# Shaping a nanobody against a DUF6894 family protein

The site on this DUF6894 family protein from Methylobacterium iners mixes hydrophobic side chains with charged ones, across helix, strands and loops. A binder has to cover the greasy parts without burying a charge or a backbone polar group that lacks a partner.

Target sequence: MSQRFYFDLEKGLQTIRDYKGVEARDRYEAINEATAVLEKMRKIGVLPRNEEGWLLSIKDTSRVTLIRLPVMPRVPATA

Starting nanobody (VHH): DVQLVESGGGVVQPGGSLRLSCVASGYPIENLVIGWYRQAPGKEREKVAHIAFGGNAKYADSAKGRFTISRDESKNTVYLQMNSLRPEDTAAYYCRAWHLFSSDSYWGQGTLVTVSS

Predicted complex (target, then binder):
Amino acid sequence: MSQRFYFDLEKGLQTIRDYKGVEARDRYEAINEATAVLEKMRKIGVLPRNEEGWLLSIKDTSRVTLIRLPVMPRVPATA
Amino acid sequence: DVQLVESGGGVVQPGGSLRLSCVASGYPIENLVIGWYRQAPGKEREKVAHIAFGGNAKYADSAKGRFTISRDESKNTVYLQMNSLRPEDTAAYYCRAWHLFSSDSYWGQGTLVTVSS
């Protein structure tokens, strides 16, 4: 049994909506997926800039926000 | 699902310019990562440019200073303005889109750019 979750990028009143969503067994699987994908997206440079204060909101099918995650990258070791 | 249609390719002389277009349907482009890739004969497909979530443009070193990626949300279209074209820019150019949290991506059919005398 799976549920659909939506992962919106938000900054104040601005929202980049996830209209497709992702199927996951429960909210915990959805959170784990969101965290892993954020790291991958950060590495390839597709996320908004850190200084802009964007958050990732994980929402259920009723558009209720379950959790907000910061989009701030982890600083990699200096080469 | 997202559908992408490229256009604007053609034959131009060295030093010329072309503007490629990628019309997306099925999803608002402001909610996608959209970018351009190219594949020259006998070479691997490589990224040229993309627009990150939030609107920031990123460029491969080969494209910096000559190519500009942009988008028009009212037309659901992403553009690649290519200036100062060189023979080594000859390639099939592909538009690619990702959903926010999809591991899958969508590709257009490609548009051919030939830079020759």
């Amino acid at each position: 049994m799976s549920q659909r979750f939506y992962f919106d990028l938000e900054k104040g009143l601005q929202t980049i909506r996830d209209y497709k969503g992702v199927e996951a067994r429960d909210r915990y699987e959805a959170i784990n997926e969101a965290t892993a994908v954020l790291e991958k997206m950060r590495k390839i440079g597709v996320l908004p800039r850190n200084e802009e204060g964007w958050l990732l909101s994980i929402k259920d099918t009723s558009r209720v926000t379950l959790i907000r995650l910061p989009v701030m990258p982890r600083v990699p070791a200096t080469a | 699902d997202v559908q992408l249609v490229e256009s604007g390719g053609g034959v131009v002389q060295p030093g010329g310019s072309l503007r490629l277009s990628c019309v997306a349907s099925g999803y608002p482009i402001e909610n996608l990562v959209i970018g351009w890739y190219r594949q020259a004969p006998g070479k691997e497909r490589e990224k040229v440019a993309h627009i990150a979530f939030g609107g920031n443009a990123k460029y491969a070193d080969s494209a910096k200073g000559r190519f500009t990626i942009s988008r028009d949300e009212s037309k659901n279209t992403v553009y690649l303005q290519m200036n100062s074209l060189r023979p080594e820019d000859t390639a099939a150019y592909y538009c690619r889109a990702w959903h926010l949290f999809s591991s899958d991506s969508y590709w257009g059919q490609g548009t051919l750019v030939t830079v020759s005398s």

Residues are numbered sequentially along each chain, with no antibody numbering scheme. All structures and outcomes here are computer predictions, and none is measured in a lab. Every change is made to the binder, and each variant is built on and compared with the running best.

## Tryptophan in place of Phe53

With tryptophan in place of Phe53 in CDR2, computed binding goes down. Neither the start nor this variant has a reliable docked position, so contacts cannot explain the drop. The start remains the running best.

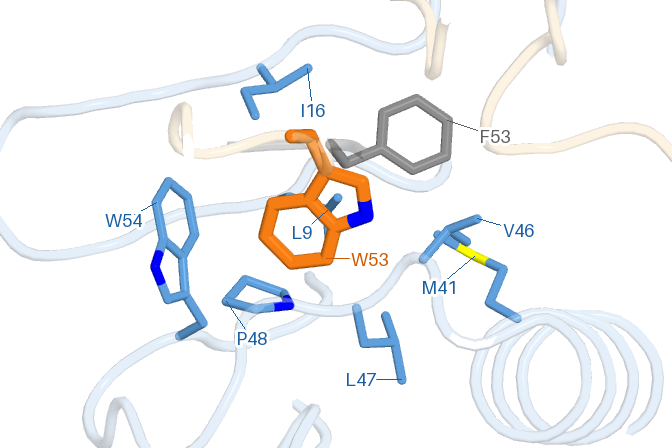
Tryptophan in place of Phe53 near target Leu9, Leu47 and Trp54, with the old side chain gray, the new one orange and target residues blue. Throughout, dashed lines are the polar contacts of just the one model drawn; the text follows the consensus of the predictions, so the two can differ.

## Isoleucine in place of Glu30, glutamate in place of Asn31

Putting isoleucine in place of Glu30 and glutamate in place of Asn31 sends computed binding down. The pair moves a negative charge one step along CDR1, but the docking stays uncertain and neither change can be blamed alone. Both are dropped.

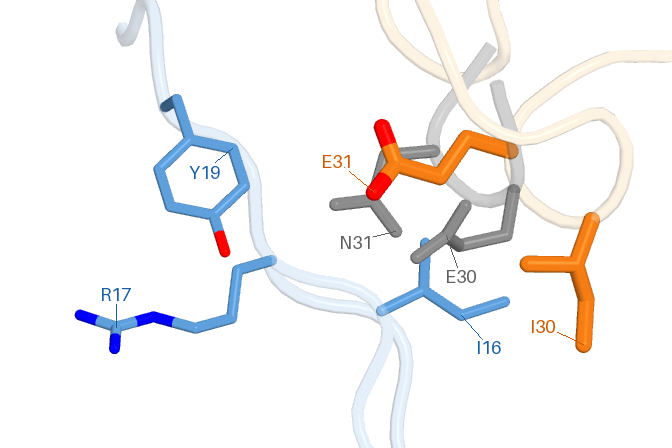
The changes at binder positions 30 and 31, with target Ile16, Arg17 and Tyr19.

## Serine in place of Gly54

Serine in place of Gly54 brings computed binding up. The binder now has a defined pose, in which this CDR2 serine hydrogen-bonds to target Glu51 and rests against target Trp54. A small hydroxyl probably supplies a polar anchor that glycine lacks, at little cost in space. This variant becomes the running best.

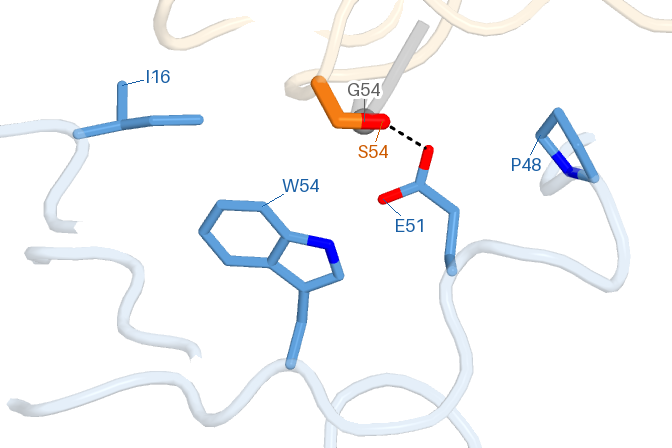
Serine in place of Gly54, with target Pro48, Glu51 and Trp54.

## Tryptophan in place of Lys58

Computed binding goes down sharply with tryptophan in place of Lys58. The CDR2 lysine hydrogen-bonds to the backbone of target Gly45 and lies against target Pro48, whereas the variant has no dependable pose. A rigid indole likely cannot reach the backbone as the flexible amine does. Lysine stays.

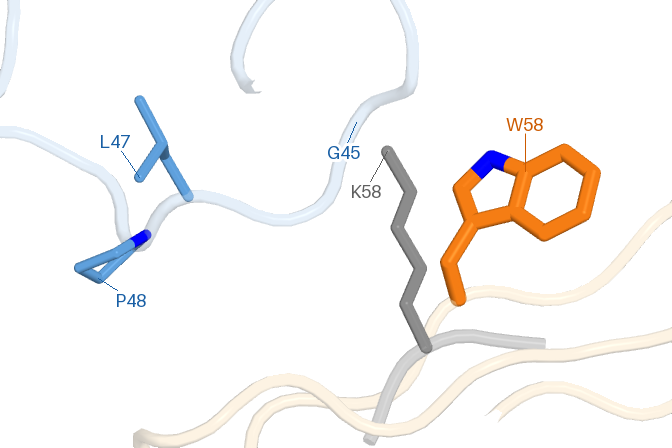
Tryptophan in place of Lys58, with target Gly45, Leu47 and Pro48.

## Phenylalanine in place of Asn56, arginine in place of Ser102

Together, phenylalanine in place of Asn56 and arginine in place of Ser102 take computed binding up. In CDR2, the ring keeps asparagine's contacts with target Pro48 and Asn50 but gives up the hydrogen bond to the latter. In CDR3, arginine only grazes target Val37, as serine does.

Elsewhere, binder His50 gains a hydrogen bond to the target backbone and Phe53 meets target Leu47, while binder Lys47 and Lys58 lose backbone bonds. An aromatic face may suit the proline, though the credit cannot be divided. Both changes carry forward.

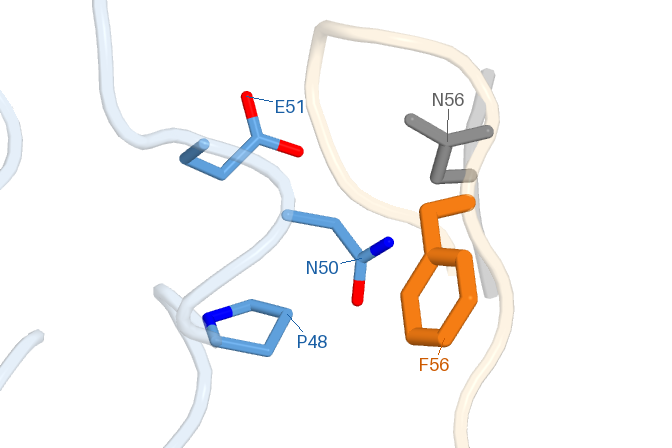
Phenylalanine in place of Asn56, with target Pro48, Asn50 and Glu51.

## Methionine in place of Phe56, isoleucine in place of Phe101

Methionine in place of Phe56, with isoleucine in place of Phe101, drives computed binding far down. In the running best, the first ring covers target Pro48 and Asn50, and the second, in CDR3, touches a broad patch including target Phe7, Val22 and Ala30. The variant has no reliable pose, suggesting that hydrophobicity alone cannot replace at least one of these rings. Both phenylalanines remain.

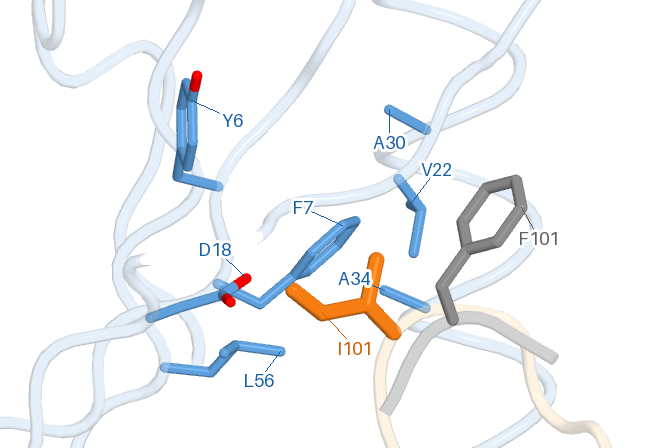
Isoleucine in place of Phe101, with the variant laid onto the earlier design's pose, near target Phe7, Val22 and Ala30.

## Aspartate in place of Ala52, isoleucine in place of Phe53

Computed binding goes down steeply with aspartate in place of Ala52 and isoleucine in place of Phe53. The alanine sits against target Glu51 and the ring against target Leu9 and Leu47, but the variant cannot be placed with confidence. Crowding at position 52, charge repulsion or lost aromatic surface could each contribute. Neither change is kept.

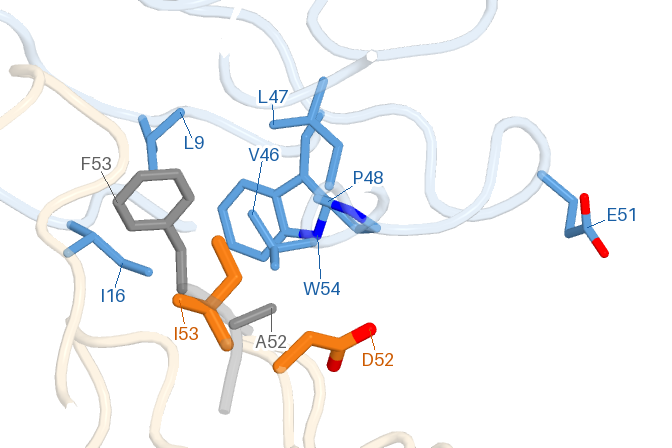
The changes at binder positions 52 and 53, with target Leu9, Leu47 and Glu51.

## Threonine in place of Tyr27, leucine in place of Phe53

With threonine in place of Tyr27 and leucine in place of Phe53, computed binding goes down. The CDR1 tyrosine lies along target Asp18, Lys20, Gly21 and Val22, hydrogen-bonding to Asp18 and the Gly21 backbone. Threonine makes no lasting contact. Leucine retains target Leu9 and Leu47 and adds Ile16, but the pose moves and binder His50 loses its backbone bond. The shorter reach at position 27 is a plausible, unisolated cause. The running best stands.

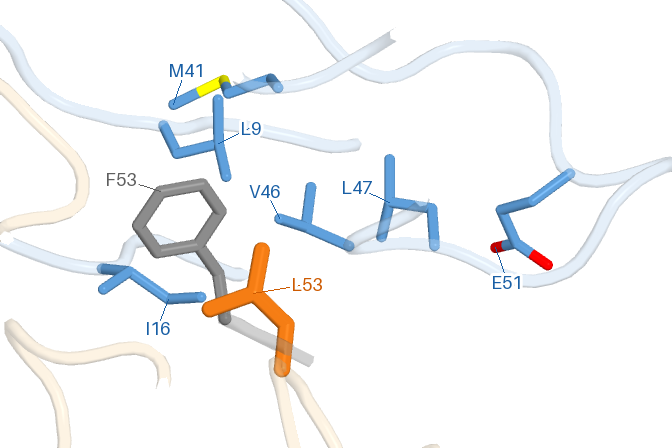
Leucine in place of Phe53, with target Leu9, Ile16 and Leu47.

## Isoleucine in place of Glu30, aspartate in place of His99

Isoleucine in place of Glu30, combined with aspartate in place of His99, moves computed binding up. Like glutamate, isoleucine contacts target Ile16, arguably a better match for a nonpolar side chain. In CDR3, histidine brushes target Phe7, Val22 and Val37, while aspartate lightly touches the oppositely charged target Lys20.

The binder also settles differently: its Tyr27 now bonds to the backbone of target Tyr19, its His50 bonds to that of target Gly45, and its Val33 meets target Ile44. Ile30 has appeared in both a loss and a gain, so it earns no separate credit. The pair joins the running best.

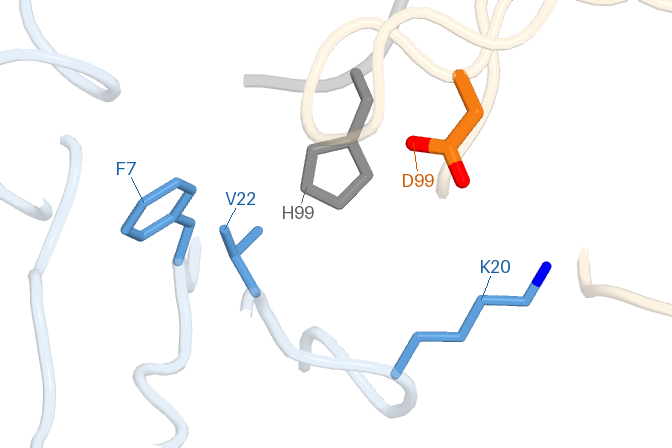
Aspartate in place of His99, with target Phe7, Lys20 and Val22.

## Leucine in place of Tyr27, aspartate in place of Phe101

A large step down in computed binding follows from leucine in place of Tyr27 and aspartate in place of Phe101. The tyrosine lies on target Tyr19 and Lys20, and the phenylalanine now nestles among target Phe7, Leu9, Val37, Met41 and Leu56. No credible pose survives. Burying a carboxylate in that greasy cluster should be costly, and leucine also lacks tyrosine's hydroxyl. Both changes are discarded.

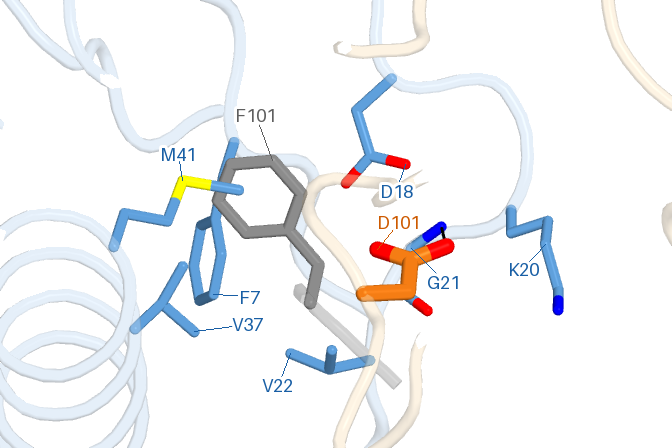
Aspartate in place of Phe101, with target Phe7, Val37 and Met41.

## Threonine in place of Ala52

Threonine in place of Ala52 pushes computed binding far down. Alanine's methyl group sits against target Val46, and with threonine the docking becomes uncertain. Together with the aspartate variant, this suggests little room for anything larger or more polar. Alanine stays.

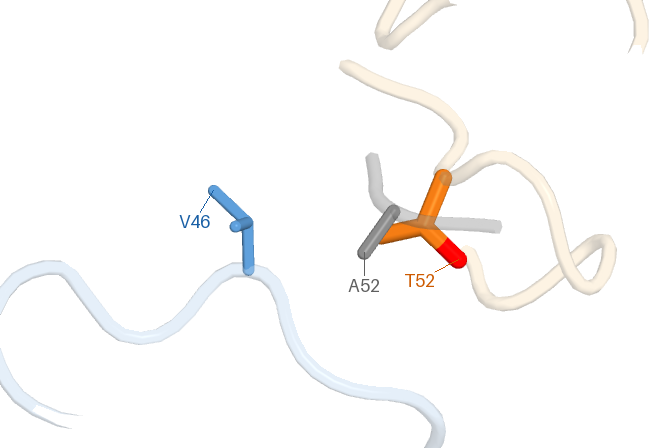
Threonine in place of Ala52, beside target Val46.

## Glutamate in place of Ser54

Computed binding goes down heavily with glutamate in place of Ser54. Both touch target Trp54, but only serine hydrogen-bonds to the backbone of target Val46. Binder Tyr27, Val33 and Phe53 also lose contacts, although Leu100 and Phe101 gain some. The position seems to favor a short hydrogen-bond donor over a long acid, and serine is retained.

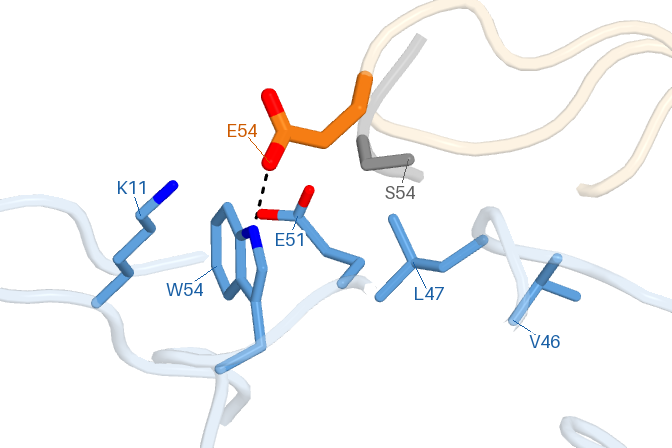
Glutamate in place of Ser54, with target Val46, Glu51 and Trp54.

## Valine in place of Tyr27, isoleucine in place of Phe56

Valine in place of Tyr27 and isoleucine in place of Phe56 pull computed binding far down. The tyrosine holds target Tyr19 and Lys20, and the phenylalanine spans the target loop from Gly45 to Pro48. The variant has no trustworthy pose, perhaps because compact branched side chains cover less of these surfaces. The two effects cannot be separated, and both rings stay.

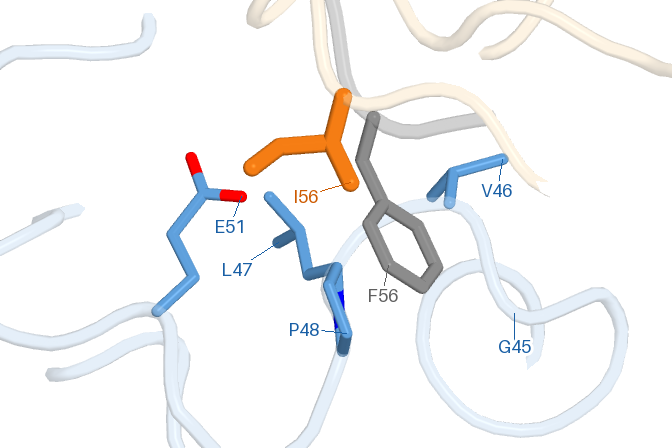
Isoleucine in place of Phe56, with the target loop from Gly45 to Pro48.

## Aspartate in place of Ser103

With aspartate in place of Ser103, computed binding goes up. The CDR3 serine only skims target Lys40, whereas aspartate forms a salt bridge with it. Because this is a lone change, the new charge pair is the likely reason. The variant becomes the running best.

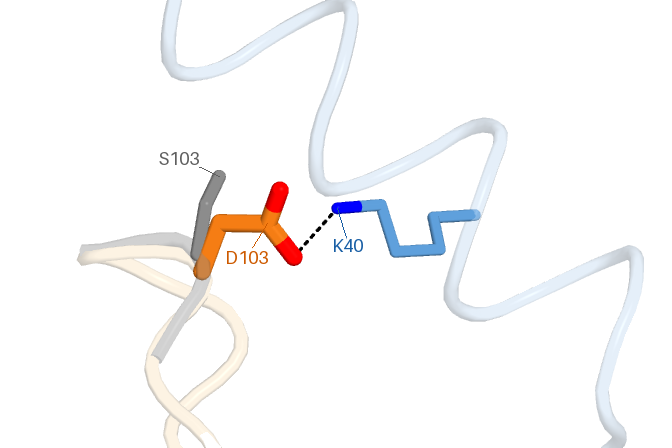
Aspartate in place of Ser103, with target Lys40.

## Asparagine in place of Tyr27

Asparagine in place of Tyr27 takes computed binding down. It hydrogen-bonds to target Lys20, but loses tyrosine's bond to the target Tyr19 backbone and its packing against both residues. This single change suggests that one polar contact cannot replace ring and hydroxyl together, consistent with the earlier paired changes here. Tyrosine remains.

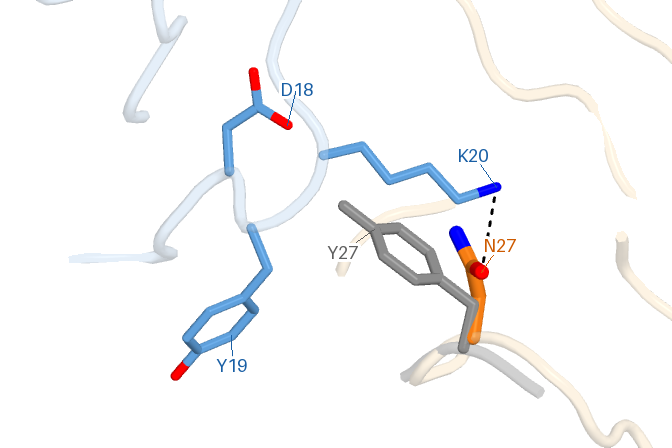
Asparagine in place of Tyr27, with target Asp18, Tyr19 and Lys20.

## Lysine in place of Tyr106

Computed binding holds about level with lysine in place of Tyr106. This CDR3 tyrosine scarcely reaches target Lys20, and lysine finds no stable partner, so the position appears peripheral. Binder Tyr27 loses its backbone bond without an evident cost. The change is not carried forward.

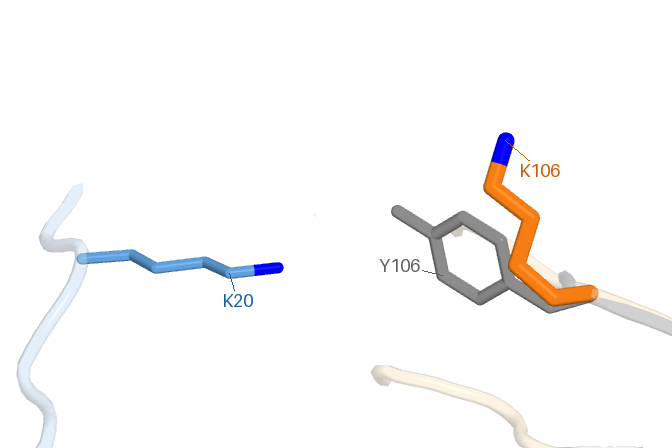
Lysine in place of Tyr106, with target Lys20.

## The overall best design

The overall best carries Ile30, Ser54, Phe56, Asp99, Arg102 and Asp103. Its computed binding is far above that of the start, and its interface is predicted with confidence.

Final sequence: DVQLVESGGGVVQPGGSLRLSCVASGYPIINLVIGWYRQAPGKEREKVAHIAFSGFAKYADSAKGRFTISRDESKNTVYLQMNSLRPEDTAAYYCRAWDLFRDDSYWGQGTLVTVSS

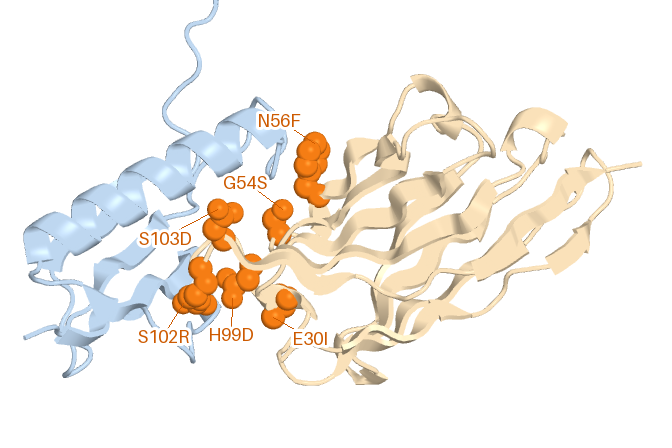
The whole final complex, with the target pale blue, the binder pale orange and side chains that differ from the start as orange spheres.

## What this target wants from a binder

The predictions favor aromatic rings at the center. Binder Phe53 and Phe101 cover the hydrophobic surface around target Leu9 and Met41, while Trp98 and Leu100 lie against target Lys40 and Ile44. Binder Phe56 covers the target's Gly45 to Pro48 loop, and Tyr27 supplies both packing and a hydrogen bond at target Tyr19.

They also favor a close fit in CDR2: alanine at 52, serine at 54, and hydrogen bonds from His50, Ser54 and Lys58 to the target backbone at Gly45, Val46 and Ile44, respectively.

Charges are favored where they have partners. In the final model, binder Asp99 pairs with target Lys20, Arg102 with target Asp18, and Asp103 with target Lys40, though only the last is tested alone.

The predictions argue against bulk at binder positions 52 and 58, tryptophan at 53 and a long acid at 54. Variants that replace the rings at 27, 53, 56 or 101 also fare worse, although most of that evidence comes from paired changes.